# Binder mutations against a STAS/SEC14 domain-containing protein

The target is a STAS/SEC14 domain-containing protein from *Sandaracinus amylolyticus*.

Target sequence: MEPSSRNMAMGRITGLPGGRELVVAMHTTLPPSEEEWNAWVALLEERSRAVDWDLERIGNLAITDGGAPDMTQRAPVNALIAQGRTYPNVALVTVSTVVRTVARAFTLFNPRFAVFVPGHIGDALAWLGVEPGNEGAILDALVDIERDTLGPGRVATLGAIRRALR

Starting minibinder: SPTDEQLREFLLIVLDQLLIDDGGEFDDSDLDYEELRDYLKNNEKVRALFDKYGFSIDDPRIVAFLKAVQ

Backbone model:
């Protein structure tokens, strides 16, 4: 199993104040494979059930260099969110101008979806309900998620987040 | 004339095509309206979508949408 053959990483960040959990999706420049995306949908459903569909308790952090799900892939995620007793906040952080443009269109239709450049990672975490002072622990977890699935240095957006937090 | 829902569905299809074609490029610079419009006009598959659905890229509702996303 080669990390360099993967387009997407995922994980959870737990132990944050207030019982808040983050679910993380991390993309290279390439779209996720069907298997990678199905694993992400399964993770989302597992966590949604674990909080009894109180989706405000889960922050969704997406980090991408350009890879993104297509409309068909997005449908099952939208269906999960529609089952929620509450609505999750989603923060998308990216170096990609095209992804930011498209994601801004999503914010017109979904007020809980927000888009950030890497230099605004602090605002992204605040959007997800993360208290100030947790940025270092979150960065360490993001680095581990990247390394464990993709290998280090595979996601330029993460590199830019690291620089912004220094 | 199309409903707001039909326009929304059309615009999502157009943006999905843009992601497929160009999603992996660019830096922190944002596209302004003129650049975004040119980007869409220069994509043959996007032009075909406008033709298929019968919309003009200069339709006032589409112009307003493109300006809102910058």
């Amino acid at each position: 199993m080669e990390p360099s053959s993967r387009n997407m990483a995922m994980g959870r960040i737990t132990g944050l104040p207030g019982g808040r959990e983050l679910v993380v999706a991390m993309h290279t420049t390439l779209p996720p494979s069907e298997e990678e995306w199905n694993a992400w949908v399964a993770l989302l459903e597992e966590r949604s059930r674990a909080v009894d569909w109180d989706l405000e308790r889960i922050g969704n952090l997406a980090i991408t260099d350009g890879g993104a799900p297509d409309m068909t892939q997005r449908a099952p995620v939208n269906a999960l969110i529609a089952q929620g007793r509450t609505y999750p906040n989603v923060a998308l952080v990216t170096v990609s101008t095209v992804v930011r443009t498209v994601a801004r269109a999503f914010t017109l239709f979904n007020p809980r979806f927000a888009v950030f450049v890497p230099g605004h990672i602090g605002d992204a975490l605040a959007w997800l309900g993360v208290e100030p002072g947790n940025e270092g622990a979150i960065l360490d977890a993001l680095v581990d998620i990247e390394r464990d699935t993709l290998g280090p240095g595979r996601v330029a957006t993460l590199g830019a987040i690291r620089r912004a937090l220094r | 004339s199309p409903t707001d829902e039909q326009l929304r569905e059309f615009l999502l299809i157009v943006l999905d095509q843009l992601l497929i074609d160009d999603g992996g490029e660019f830096d922190d610079s944002d596209l302004d309206y003129e650049e975004l419009r040119d980007y869409l006009k220069n994509n043959e598959k996007v032009r075909a979508l406008f033709d298929k659905y019968g919309f003009s890229i200069d339709d006032p509702r589409i112009v307003a949408f493109l300006k809102a996303v910058q």

All structures and binding changes here are computed predictions, not laboratory measurements.

## Step 1

The binder receives D28E, L36P, Y39W and F65L. The backbone of loop residue D28 hydrogen-bonds to target R100, while helical L36, Y39 and F65 pack against target T101, V98 and A105/L108/F109, respectively. The set is predicted to be damaging, and no reliable complex emerges. Proline may disrupt helix 2, though no mutation is tested alone.

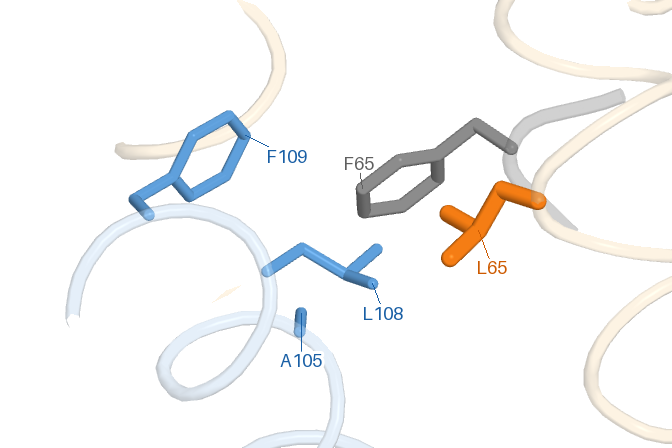
F65L overlaid on the earlier pose near target A105, L108 and F109, with the old side chain gray, the new one orange and target residues blue. These views use one predicted model apiece and draw its polar contacts as dashes; the text goes by what most predictions agree on, which may be fewer bonds.

## Step 2

L18R replaces a helix 1 leucine resting on target V98, and F26V changes a loop residue grazing target V95, S96 and T97. The prediction is that the pair is damaging, with the binder's placement uncertain. Arginine may be a poor partner for the nonpolar valine.

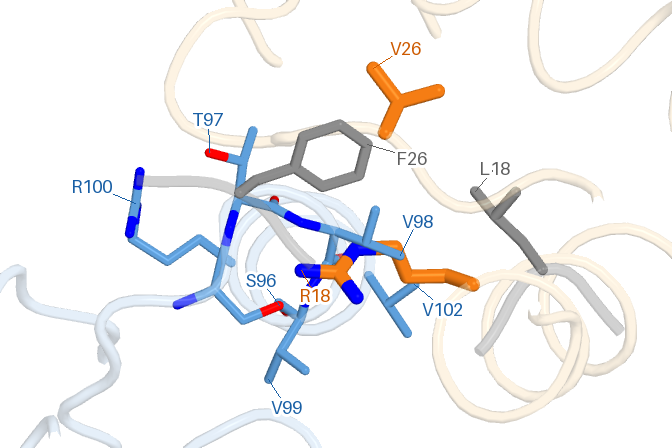
F26V and L18R overlaid on the earlier pose near target S96, T97 and V98.

## Step 3

R8N, L12S and L19M alter helix 1, where the old residues meet target F109, F106/F109 and V99/V102, respectively. A68V changes a helix 4 residue brushing target L108. Together they are predicted to be damaging and give no dependable pose. Shorter polar side chains may cover the target's phenylalanines poorly.

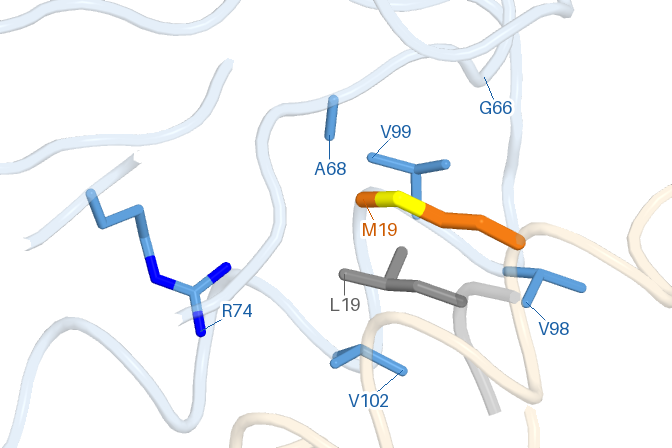
L19M beside target A68, V99 and V102.

## Step 4

L19E replaces the leucine on target V99 and V102, and D30T removes a loop aspartate salt-bridged to target R100 and R104. This combination is also predicted to be damaging, leaving the docking unresolved. Putting charge against valines and withdrawing it from arginines are both plausible costs.

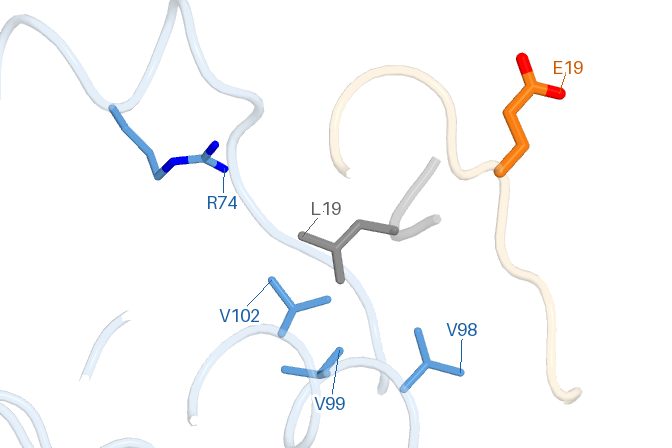
L19E overlaid on the earlier pose near target V99 and V102.

## Step 5

L15I changes the helix 1 contact with target V102, and L31A shortens a loop residue lying on target T97. The mutations are predicted to be damaging, again without a trustworthy pose. Isoleucine's different branching or alanine's small size could loosen the packing.

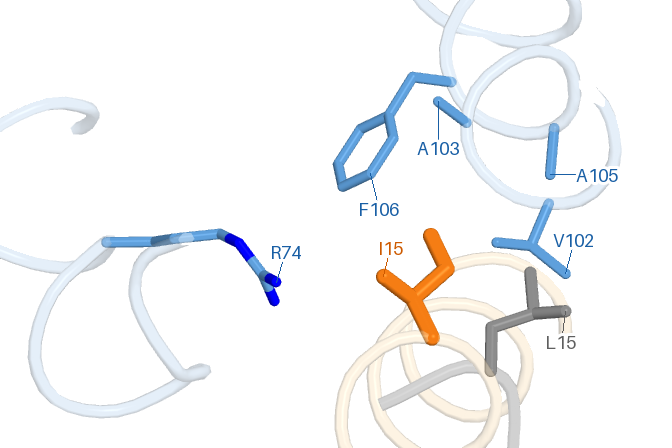
L15I beside target V102, A105 and F106.

## Step 6

D27G changes a loop residue whose backbone hydrogen-bonds to target T97 and R100. K41M, in helix 2, replaces a residue with no consistent target contact. The pair is predicted to be advantageous and becomes the running best. G27 keeps both bonds and adds one to the backbone of target V95, perhaps because glycine lets the loop bend closer. M41 makes no lasting contact, although an indirect contribution remains possible.

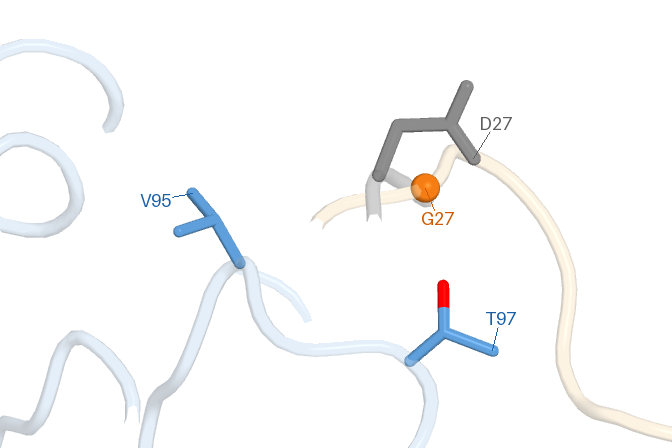
D27G beside target V95 and T97.

## Step 7

I13K replaces the helix 1 residue packed on target M71. F26E replaces a ring that now lies against target T29, D65, V95 and A156. The variant is predicted to be damaging and is dropped. K13 only skims M71, and E26 retains just V95. Reduced nonpolar packing is a possible cause, but the two effects are not separated.

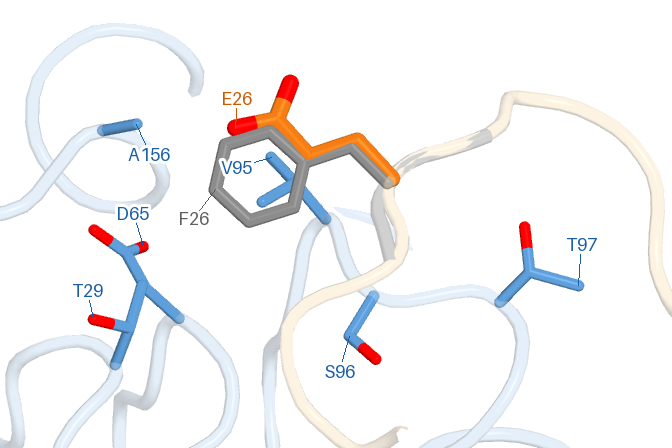
F26E among target T29, D65, V95 and A156.

## Step 8

L12H changes the leucine on target F106 and F109, while D28E lengthens a residue now only grazing target T97 and R100. These mutations are predicted to be damaging. H12 still meets both rings and E28 brushes target R100 and V117, but binder I13 loses target M71. The more polar histidine may seat helix 1 less well.

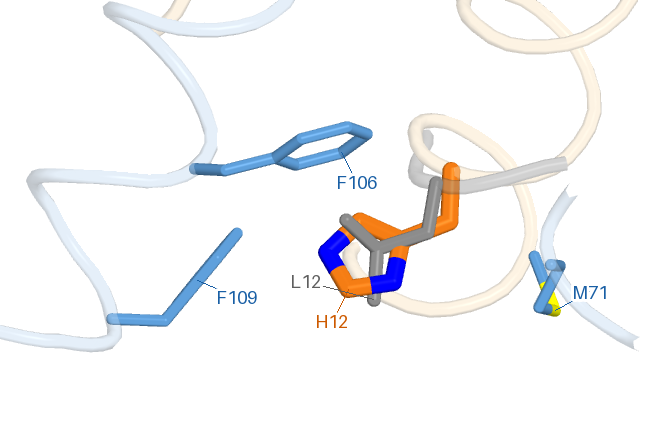
L12H beside target M71, F106 and F109.

## Step 9

The mutations are R8T, E25M, F26E and R47M. Binder R8 rests on target F109, and loop residue E25 bonds through its backbone to target S96 and T97 while packing on V98. F26 sits as in step 7, and R47 in helix 3 has no stable contact.

The group is predicted to be damaging. T8 hardly reaches F109, M25 loses the S96 bond but adds packing on T97, and E26 keeps only V95. M47 stays out of contact, and binder L31 leaves target T101. These losses may add up.

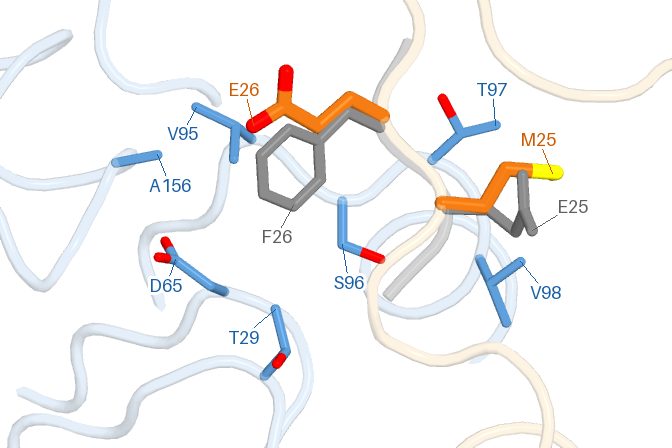
F26E and E25M near target V95, S96, T97 and V98.

## Step 10

This step combines L19Q, G24S, A68K and V69I. Binder L19 packs on target V99 and V102, and loop residue G24 skims target D65 and G66. In helix 4, binder A68 grazes target L108, and V69 meets target T101 and A105.

The set is predicted to be advantageous, making it the running best. Q19 keeps both valines and adds target A68, while S24 reaches target T29. K68 packs on L108, and I69 lies against target R104, A105 and L108. Binder E25 loses target V98. Longer side chains appear to broaden the interface, though none can be credited individually.

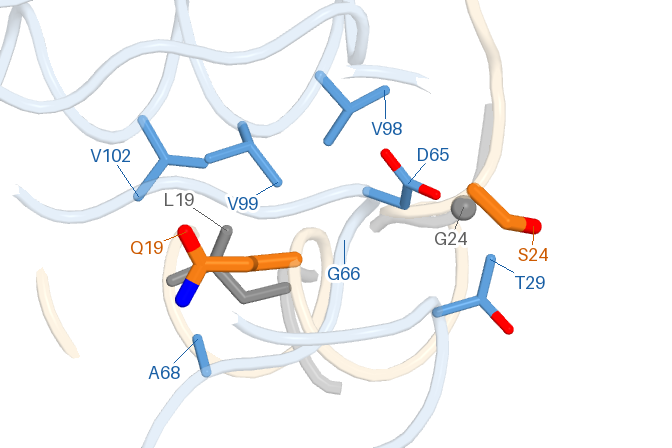
L19Q and G24S near target T29, A68, V99 and V102.

## Step 11

L12I alters the contact with target F106 and F109, and Q19Y replaces the glutamine on target A68, V99 and V102. The pair is predicted to be damaging. I12 loses F106, which Y19 gains, and binder D16 picks up target M71. Binder D22, L36 and F65 lose their packing on target V98, T101 and L108, respectively, suggesting that the reshaped helix face shifts the whole binder.

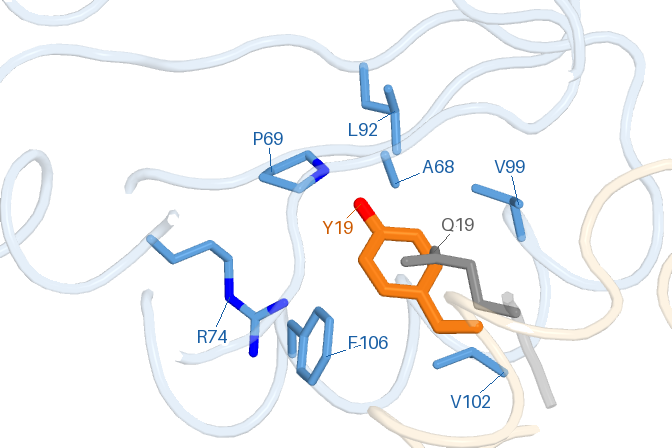
Q19Y among target A68, V99, V102 and F106.

## Step 12

L12R and Q19Y revisit those two contacts. They come with F26L, at a residue packed on target D65, V95 and A156, and D28Y, at one brushing target R100 and V117. The result is predicted to be severely damaging, with no credible pose. Charge beside the phenylalanines and extra bulk at binder position 19 are possible causes.

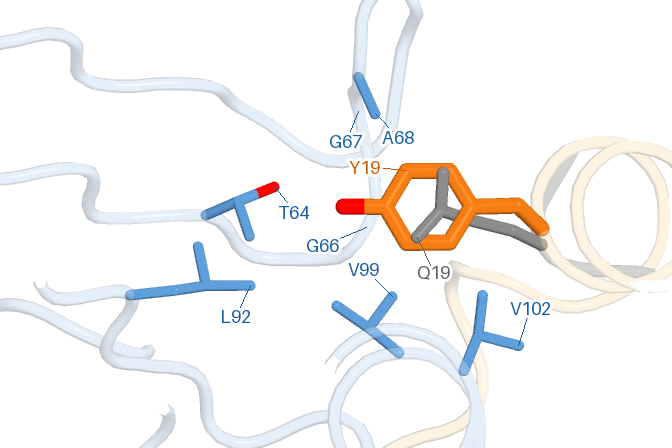
Q19Y beside target A68, V99 and V102.

## Step 13

S24Y enlarges the loop residue on target T29, and F26E replaces the ring on target D65, V95 and A156. This pairing is predicted to be advantageous and is carried forward. Y24 packs on T29, while E26 keeps only V95. Binder E25 regains its bond to target S96 and its packing on V98, but binder L31 and F65 lose target T97 and L108, respectively. Since F26E also appears in two rejected variants, its effect probably depends on context. Tyrosine may replace some of the lost aromatic packing.

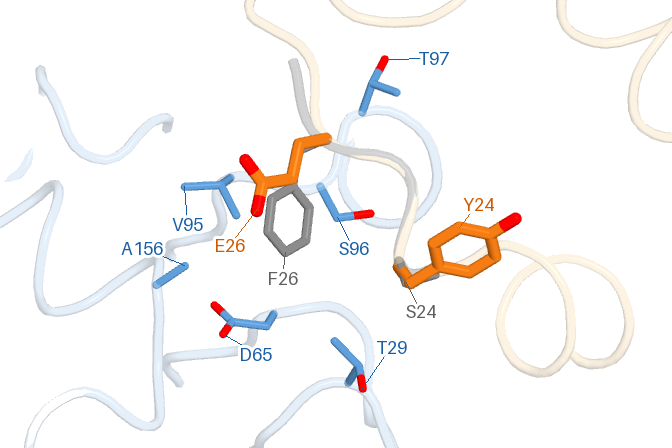
F26E and S24Y near target T29, D65, V95 and A156.

## Step 14

S29N changes a loop residue whose backbone bonds to target T97 and R100. I69W enlarges the helix 4 residue on target R104, A105 and L108. The mutations are predicted to be highly damaging, and the binder cannot be placed reliably. Tryptophan may be too bulky here, or asparagine may alter the loop.

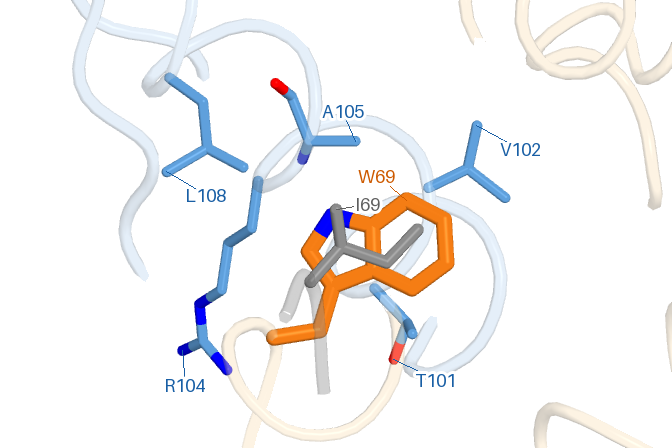
I69W beside target R104, A105 and L108.

## Step 15

E25M changes the residue bonded to target S96 and T97 and packed on V98. Y39L shrinks a helix 2 residue that also meets V98. The two are predicted to be advantageous and give the new running best. M25 preserves all of those contacts, while L39 only grazes V98. The contacts alone do not explain the gain. Methionine may suit the valine better than glutamate in this setting, although it also appeared in the rejected step 9.

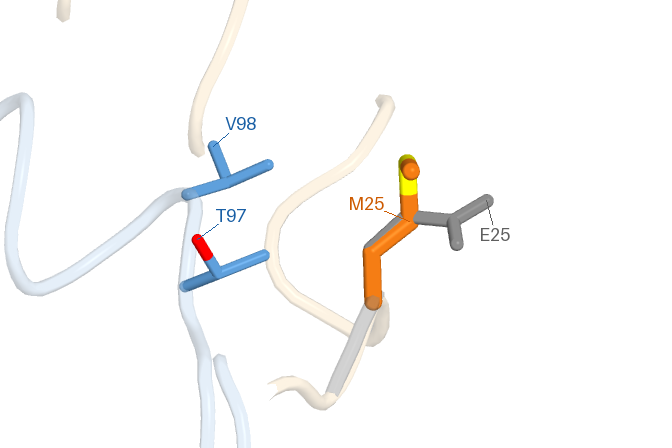
E25M beside target T97 and V98.

## Step 16

The mutations are L15M, L18Q, S29G and I69L. Binder L15 and L18 pack on target V102 and V98, and the S29 backbone bonds to target T97. I69 packs on target R104, A105 and L108, with a backbone bond to R104.

The combination is predicted to be strongly damaging. M15 moves to target A105 and F106, and Q18 to V99. G29 adds a bond to target R100, while L69 trades L108 for T101 and loses its hydrogen bond. Binder R8, L12 and I13 lose target F109, F106 and M71, as binder L11, L12 and V14 gain target F109, M71 and V102. Helix 1 seems to have slipped into a less favorable position.

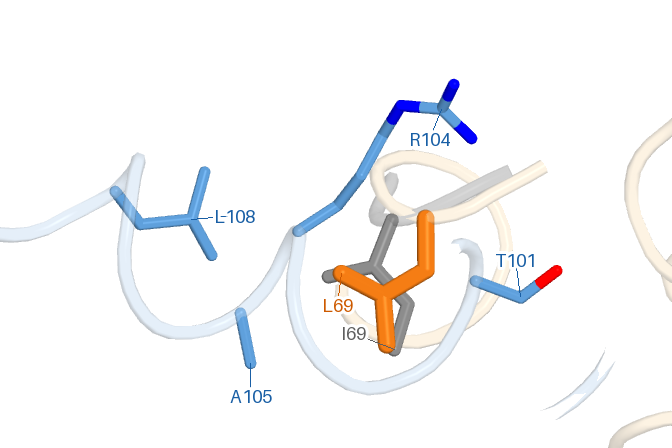
I69L among target T101, R104, A105 and L108.

## Final design

The best design comes from step 15 and carries L19Q, G24Y, E25M, F26E, D27G, Y39L, K41M, A68K and V69I. It is predicted to bind far better than the start, with a confidently modelled interface.

Final sequence: SPTDEQLREFLLIVLDQLQIDDGYMEGDSDLDYEELRDLLMNNEKVRALFDKYGFSIDDPRIVAFLKKIQ

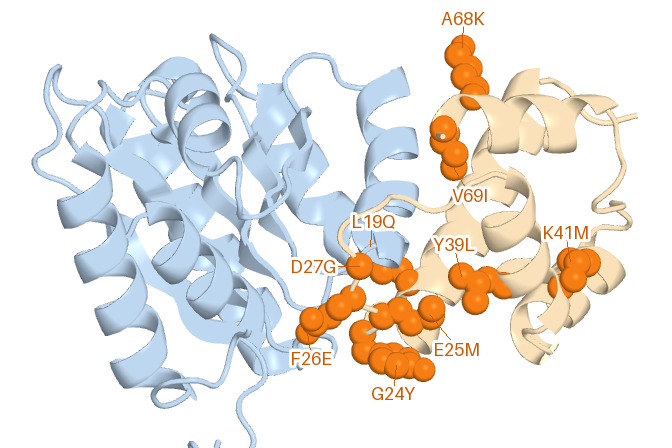
The final complex, with the target pale blue, the binder pale orange and side chains that differ from the start as orange spheres.

## What the predictions favor

On binder helix 1, the predictions favor leucines at 12, 15 and 18 against target F106, V102 and V98, with I13 on target M71 and the long R8 on target F109. Uncharged Q19 fits beside target V99 and V102. Binder D16 and D30 supply negative charge for target R74 and R100/R104, respectively.

The binder loop grips target V95, S96, T97 and R100 largely through its backbone, with glycine favored at 27. Binder Y24 packs on target T29 and M25 on V98, while L31 and L36 cover target T101. On helix 4, F65, K68 and I69 provide packing along target R104, A105 and L108.

Changes to avoid include replacing the helix 1 leucines at the interface, putting glutamate or tyrosine at 19, removing the acid at 30, and introducing proline at 36 or tryptophan at 69. Each appears only alongside other mutations, so these cautions are inferences rather than isolated effects.